A surface rich in arginines and carboxylates poses an awkward chemical problem: a binder has to find enough nonpolar area to grip without burying charges that would otherwise sit in water. This site on a DUF559 domain-containing protein from Pseudomonadota mixed such residues with small aliphatic ones across helices, a strand and loops. The binder was a nanobody (VHH).

Target sequence: MRGADLVSTRRARHLRRVGTDAEAVLWRQLRARSLQGFKFVRQEPIGPYVVDFVCREKRLIIEVDGGQHAGDPHDRIRDAWLAERQYRVLRFWNNDVLGNTAGVLERIVATLRDDGRRTT

Starting nanobody: QVQLVESGGGLVQAGGSLRLSCAASGSTSGILLMGWYRQAPGKQRELVAAIFSDGNIDYGDFVKGRFTISRGNAKNTVYLQMNSLSVEDTAVYYCAALYQDSGGVVVMYWGQGTQVTVSS

A model of the two together, with the target as the first chain:
């Protein structure tokens, strides 16, 4: 029998491709200061974590998730660690990025402009 | 927007105890956790204790057995019982709340801090 289950392998490849596609779609809109001149860096290490995208000037982290982590305690711990270091974390589902890219970008811009909610 | 008010700090002799209180007001339904951090002069702010909305608790490595975090009945108040205090516990203690706004952005709110001074 061919090694691992072929159906499982095809599903795993599909899931990786969807996540990769969503990240690529968003990066195309963020890179090279394309979103209103703000600088984003992708796959950036911050402490023990690697974040999908960060604008360090505005301390805004963008995460694109596949849905399996909704309500996950690890996400809350990660968010707390980042937030105690004054980062703001904004998460989007892969399907929202792919299916409503304009809406995702509007939310990111609104968040970048509303940095006055942070207390000293 | 969340406001945090600490109380209970002060001067105490080594070996003594203090109980800190923190009350949250404002848009408190978005709070994901509340906790205590401290900052001694010339040092970075560090986690003392945090209690998540689901009741899970996390303590800083230095705390084990000496401090206890708890939540009031209304869940908008947290307490830190500090026992067996030593001079090394002298710091400003900050209440903090991890908060998720209606737009999905996760941020940390901080209180103004309360001084704890432990004399030998």
């Amino acid at each position: 029998m061919r090694g691992a289950d072929l159906v499982s392998t095809r599903r795993a490849r599909h899931l990786r491709r969807v996540g990769t596609d969503a990240e690529a779609v968003l990066w195309r809109q963020l890179r090279a200061r394309s979103l209103q001149g703000f600088k984003f860096v992708r796959q950036e290490p911050i402490g023990p974590y690697v974040v999908d995208f960060v604008c360090r000037e505005k301390r805004l982290i963008i995460e694109v998730d596949g849905g399996q982590h909704a309500g996950d305690p690890h996400d809350r711990i990660r968010d707390a660690w980042l937030a105690e270091r004054q980062y703001r974390v904004l998460r989007f589902w892969n399907n929202d990025v792919l299916g409503n890219t304009a809406g995702v970008l509007e939310r990111i811009v609104a968040t970048l402009r509303d940095d006055g909610r942070r207390t000293t | 927007q969340v406001q945090l008010v600490e109380s209970g700090g002060g001067l105490v002799q080594a070996g003594g105890s203090l109980r800190l209180s923190c009350a949250a007001s404002g848009s408190t339904s978005g709070i994901l956790l509340m906790g205590w951090y401290r900052q001694a002069p010339g040092k970075q702010r560090e986690l003392v204790a945090a209690i998540f909305s689901d009741g899970n608790i996390d303590y800083g490595d230095f705390v084990k057995g000496r401090f206890t975090i708890s939540r009031g009945n209304a869940k908008n108040t947290v307490y830190l019982q500090m026992n067996s205090l030593s001079v090394e516990d002298t710091a400003v203690y900050y209440c903090a709340a991890l908060y998720q706004d209606s737009g999905g952005v996760v941020v940390m709110y901080w209180g103004q801090g309360t001084q704890v001074t432990v004399s030998s």

All structures were computed rather than measured, as was each verdict on whether binding rose, fell or held. Numbering is sequential along each chain and follows no antibody scheme. Each trial made one mutation in the parent sequence, meaning the best design up to that point, and only improvements were carried forward.

## Trial 1: V106R

With V106R, the binder ended up binding worse in the prediction. In CDR3, V106 had made a backbone-to-backbone hydrogen bond with V89 of the target's strand, but the variant could not be placed reliably. A long, positive side chain may have fitted poorly among the target's arginines.

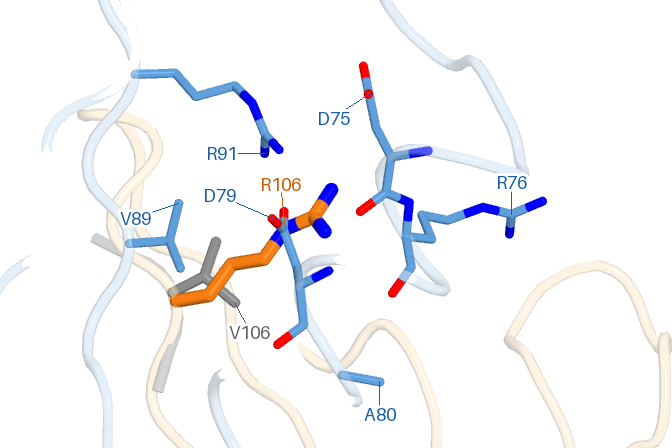
V106R laid onto the parent's pose, with the old side chain gray, the new one orange, and target residues including R76, D79, V89 and R91 blue. Only one of the repeated predictions is pictured each time, with dashes for its possible hydrogen bonds; the discussion ignores those that don't recur across predictions.

## Trial 2: V107W

What V107W did to predicted binding, relative to the parent sequence, was reduce it. The CDR3 valine had rested against target R88, and with tryptophan no dependable complex emerged. The large indole was perhaps hard to accommodate in this design.

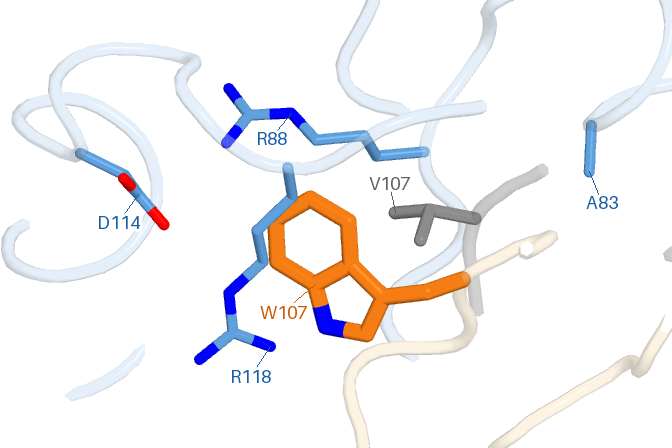
V107W with target A83, R88, D114 and R118.

## Trial 3: V105D

V105D seemed to diminish computed affinity. V105, also in CDR3, had packed against target R88 and T111, whereas aspartate left the binding mode uncertain. Although a carboxylate can pair with arginine, the valine's nonpolar contact was apparently worth more.

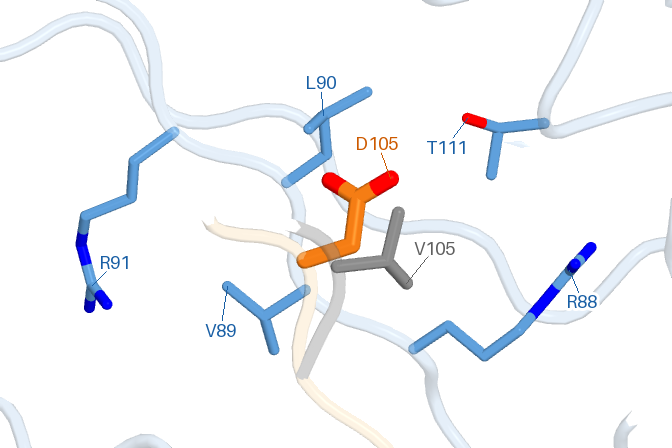
V105D overlaid on the parent's pose, near target R88, L90 and T111.

## Trial 4: V106I

V106I probably improved binding, according to the model. Isoleucine kept the backbone hydrogen bond to target V89 and added packing against target D79 and V89. Elsewhere, L32 of CDR1 came into contact with target R76. The extra carbon plausibly filled space between the target's helix and strand while preserving the β-branching that suits an extended backbone. V106I entered the parent sequence.

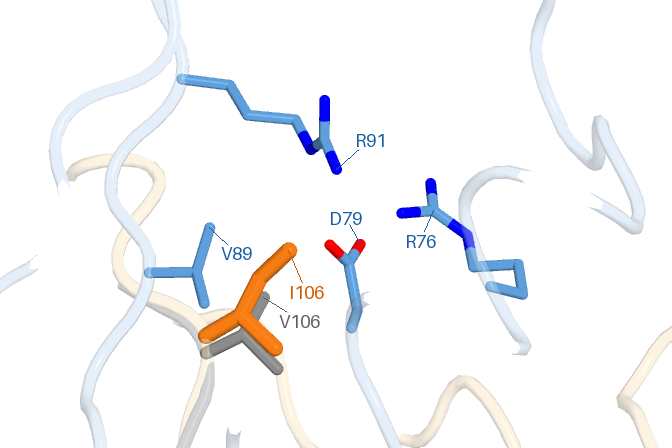
V106I with target R76, D79, V89 and R91.

## Trial 5: V105D

When V105D was tried in the new parent sequence, predicted binding ended up far worse. Here the valine had leaned on target R88, and its replacement again gave no trustworthy pose. Having isoleucine next door evidently did not make the charge tolerable.

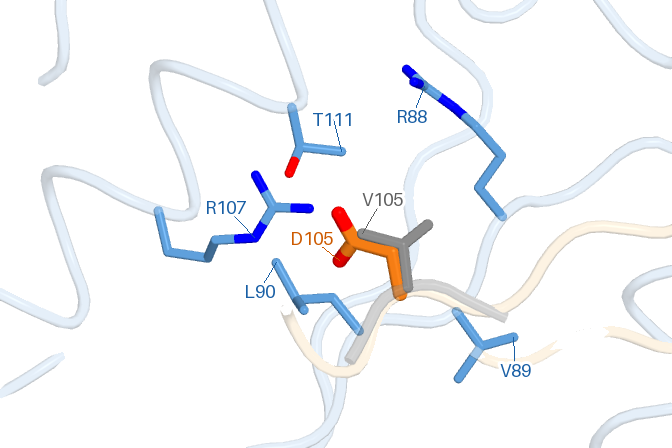
V105D superposed on the parent's pose, beside target R88, R107 and T111.

## Trial 6: V105F

The effect of V105F on modelled binding was to reduce it sharply. The valine's contact with target R88 gave way to an unresolved complex. Since phenylalanine is also nonpolar, size or shape probably mattered here as well as hydrophobicity.

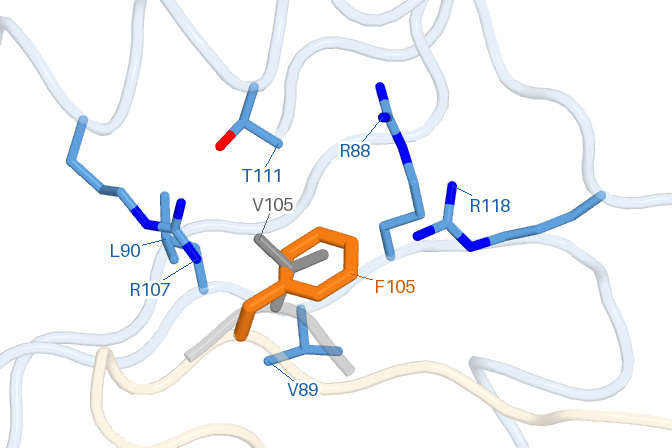
V105F among target residues including R88, L90, T111 and R118.

## Trial 7: V105S

V105S appeared to cost a great deal of predicted affinity. Where valine had packed on target R88, serine supported no convincing arrangement. Being small was not sufficient, which suggested that the branched hydrocarbon surface of valine was what counted.

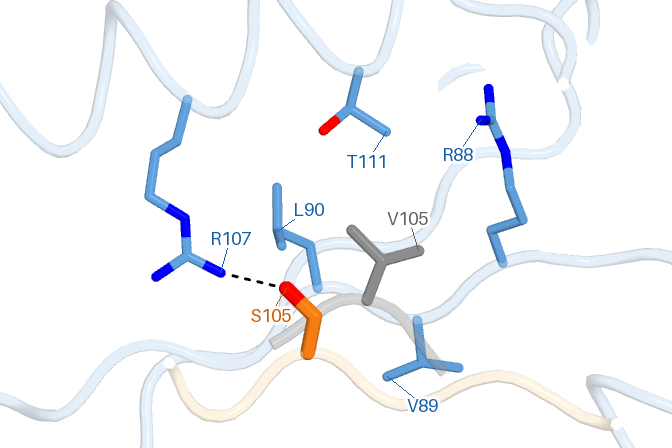
V105S with target R88, V89, L90, R107 and T111.

## Trial 8: D54S

D54S probably made no real difference to binding as computed. In CDR2, D54 had formed a salt bridge with target R76 in the starting design, but in this parent sequence it only grazed target G71. Serine made no lasting contact, so there seemed to be little to lose or gain. The aspartate stayed.

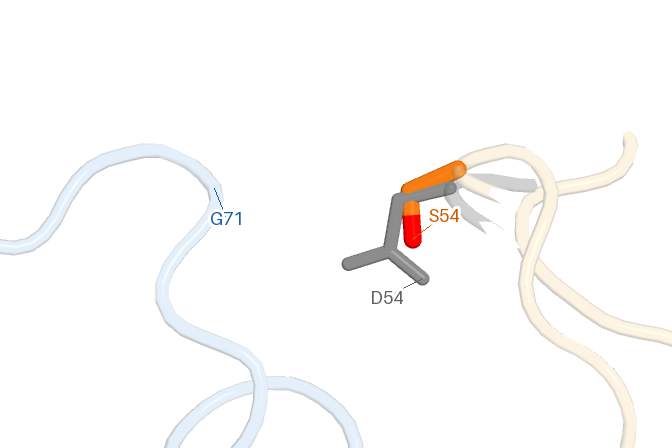
D54S and target G71.

## Trial 9: L98R

As for L98R, the binder was predicted to bind far worse. L98 of CDR3 had lain against D79 and A80 on the target's helix, and the variant had no well-defined position. Any attraction to target D79 was presumably outweighed by the cost of fitting a longer, charged side chain into a packed spot.

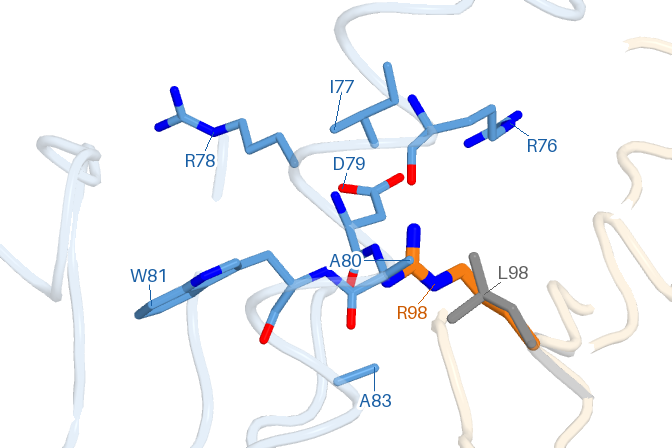
L98R laid onto the parent's pose, with target residues including R76, D79, A80 and A83.

## Trial 10: I106D

Relative to the parent sequence, I106D greatly reduced expected binding. Isoleucine had touched target D79 and V89 and hydrogen-bonded to the latter's backbone, while the aspartate variant could not be modelled with confidence. Lost packing and repulsion from target D79 were both plausible causes. Together with V106R, this argued against either charge at this position.

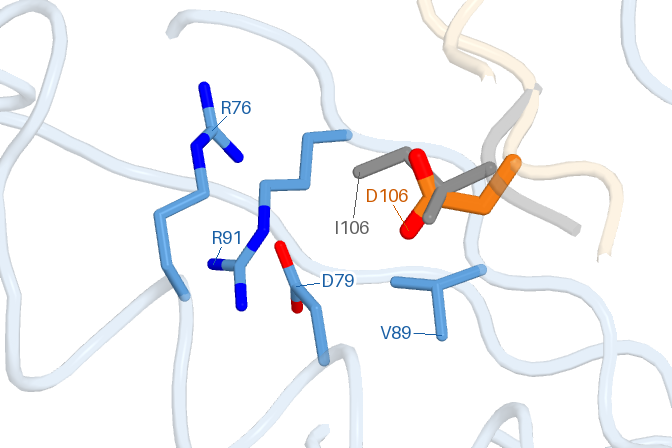
I106D overlaid on the parent's pose, with target R76, D79, V89 and R91.

## Trial 11: M108S

M108S seemed to weaken computed affinity severely. The CDR3 methionine had stretched across target A80, A83 and E84, and with serine the complex became uncertain. A short polar side chain was unlikely to cover the patch offered by those helical alanines.

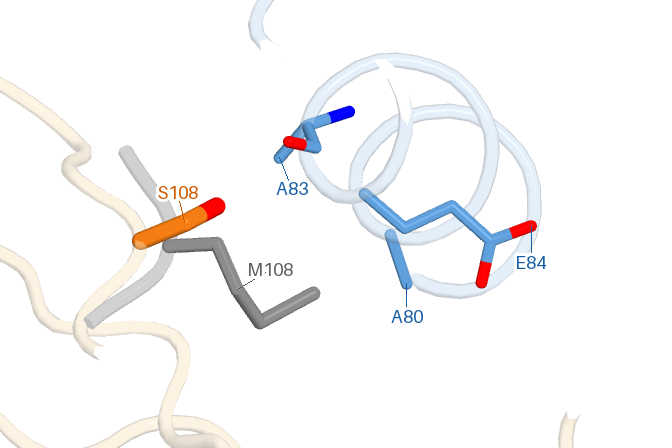
M108S superposed on the parent's pose, beside target A80, A83 and E84.

## Trial 12: F52A

F52A probably strengthened binding in the model. The CDR2 phenylalanine had contacted target R76 and I77, and alanine retained only R76. Meanwhile binder N56 gained packing on target P73, and binder Y109 lost its contact with target T119. Removing the ring may have let CDR2 settle differently on the helix, though the contacts alone did not explain the gain. F52A was carried forward with V106I.

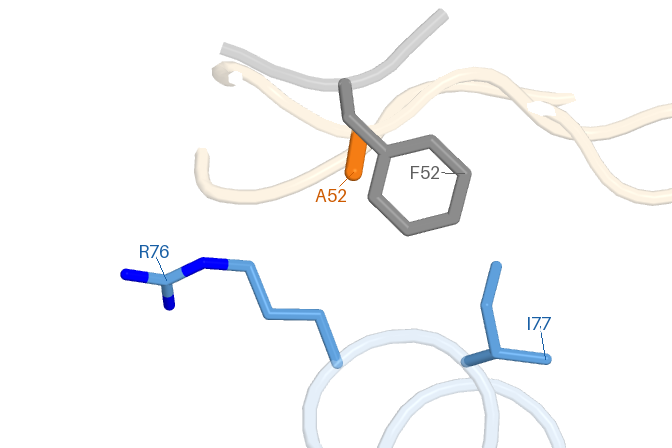
F52A with target R76 and I77.

## Trial 13: L32Q

With L32Q, modelled binding ended up worse. Leucine had packed against target R76, which glutamine merely brushed. Binder D54 regained its salt bridge to that arginine, but binder N56 lost touch with target P73. The ion pair apparently did not make up for the lost packing.

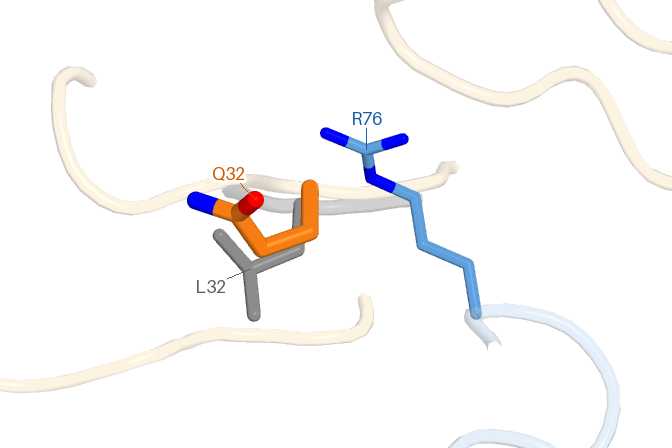
L32Q beside target R76.

## Trial 14: L32E

What L32E did to predicted binding was lower it. Despite its complementary charge, glutamate gave up the leucine's contact with target R76 and found no stable partner, while binder D54 again paired with the arginine. Both mutations at position 32 suggested that target R76 was better served there by a nonpolar neighbour.

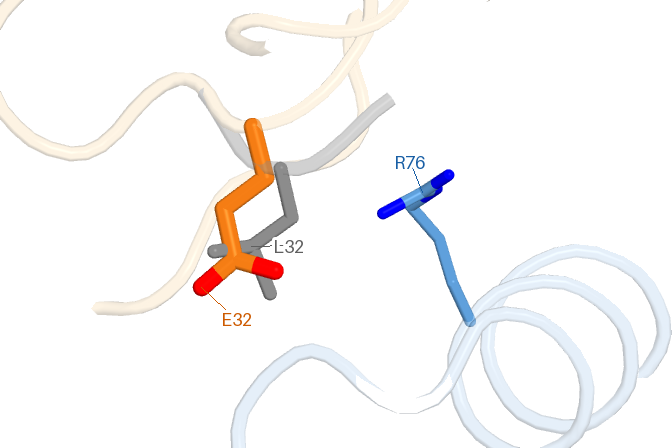
L32E beside target R76.

## Trial 15: N56T

N56T seemed to enhance computed affinity. This CDR2 position packed on target P73 both before and after, so the contacts offered no clear explanation. Threonine's methyl group may have suited the proline ring better than an amide did. N56T joined the parent sequence.

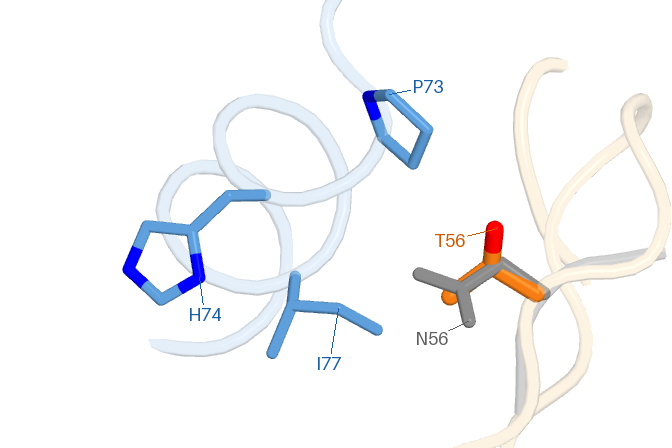
N56T with target P73, H74 and I77.

## Trial 16: V105H

By the prediction, V105H probably impaired binding, and by a wide margin. Valine had sat against target R88 and T111, but histidine yielded no credible placement. Like aspartate, phenylalanine and serine, it lacked the compact aliphatic shape that this spot appeared to require.

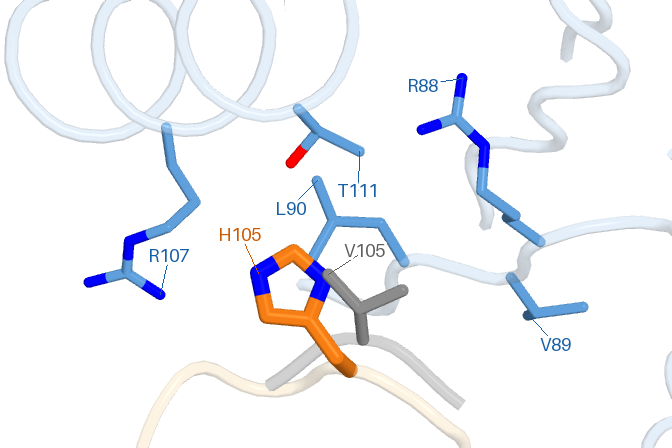
V105H among target R88, V89, L90, R107 and T111.

## Trial 17: V107F

As for V107F, the binder ended up with better predicted binding. Valine had packed on target R88, whereas phenylalanine reached R118 in a target loop. An aromatic face can lie favorably against arginine, but aromaticity alone could not be the reason, given the result with tryptophan. The smaller ring may have fitted better, or the mutations adopted in between may have changed the setting. V107F was kept.

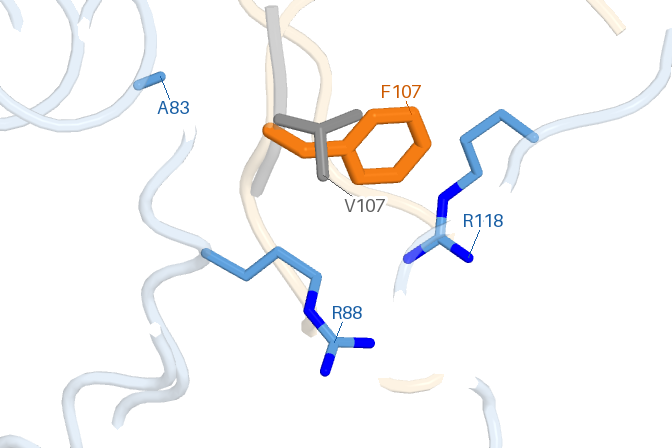
V107F with target A83, R88 and R118.

## The final design

The best design combined F52A/N56T/V106I/F107 as its changed positions, the last arising from V107F. It was predicted to bind far better than the start, with a confidently modelled interface.

Final sequence: QVQLVESGGGLVQAGGSLRLSCAASGSTSGILLMGWYRQAPGKQRELVAAIASDGTIDYGDFVKGRFTISRGNAKNTVYLQMNSLSVEDTAVYYCAALYQDSGGVIFMYWGQGTQVTVSS

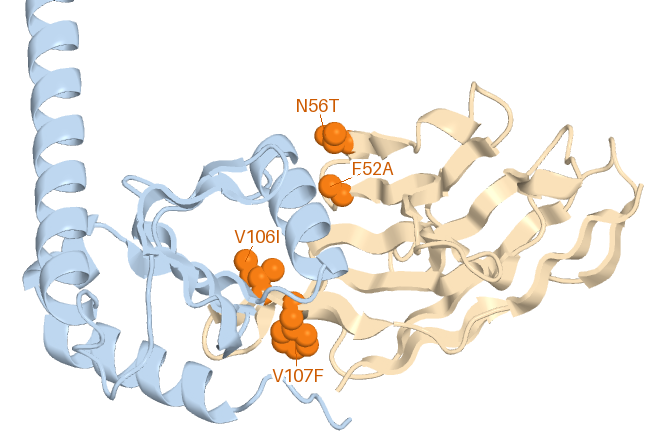
The whole final complex, with the target pale blue, the binder pale orange and the side chains that differ from the start as orange spheres.

## What this target wants from a binder

The predictions favored a hydrophobic CDR3 laid along the target's strand and adjoining helix, with backbone hydrogen bonds from binder I106 to target V89 and from binder G103 to target R107. In that loop, valine beat every alternative tried at 105, isoleucine did best at 106, and phenylalanine was preferred at 107. Binder L98 and M108 supplied nonpolar cover for the target's helix around A80. Framework residues Y37, R45 and W110 surrounded target E84, with R45 forming a salt bridge, although none of them was varied.

Around target P73 and R76, the models favored leucine at binder position 32, a small residue at 52 and threonine at 56, while 54 accepted serine as readily as aspartate. They disfavored charged or polar replacements at binder positions 32, 98, 105, 106 and 108, rings at 105 and, in the one background tested, tryptophan at 107. Despite the target's many charges, well-fitted nonpolar side chains fared better than any added charge.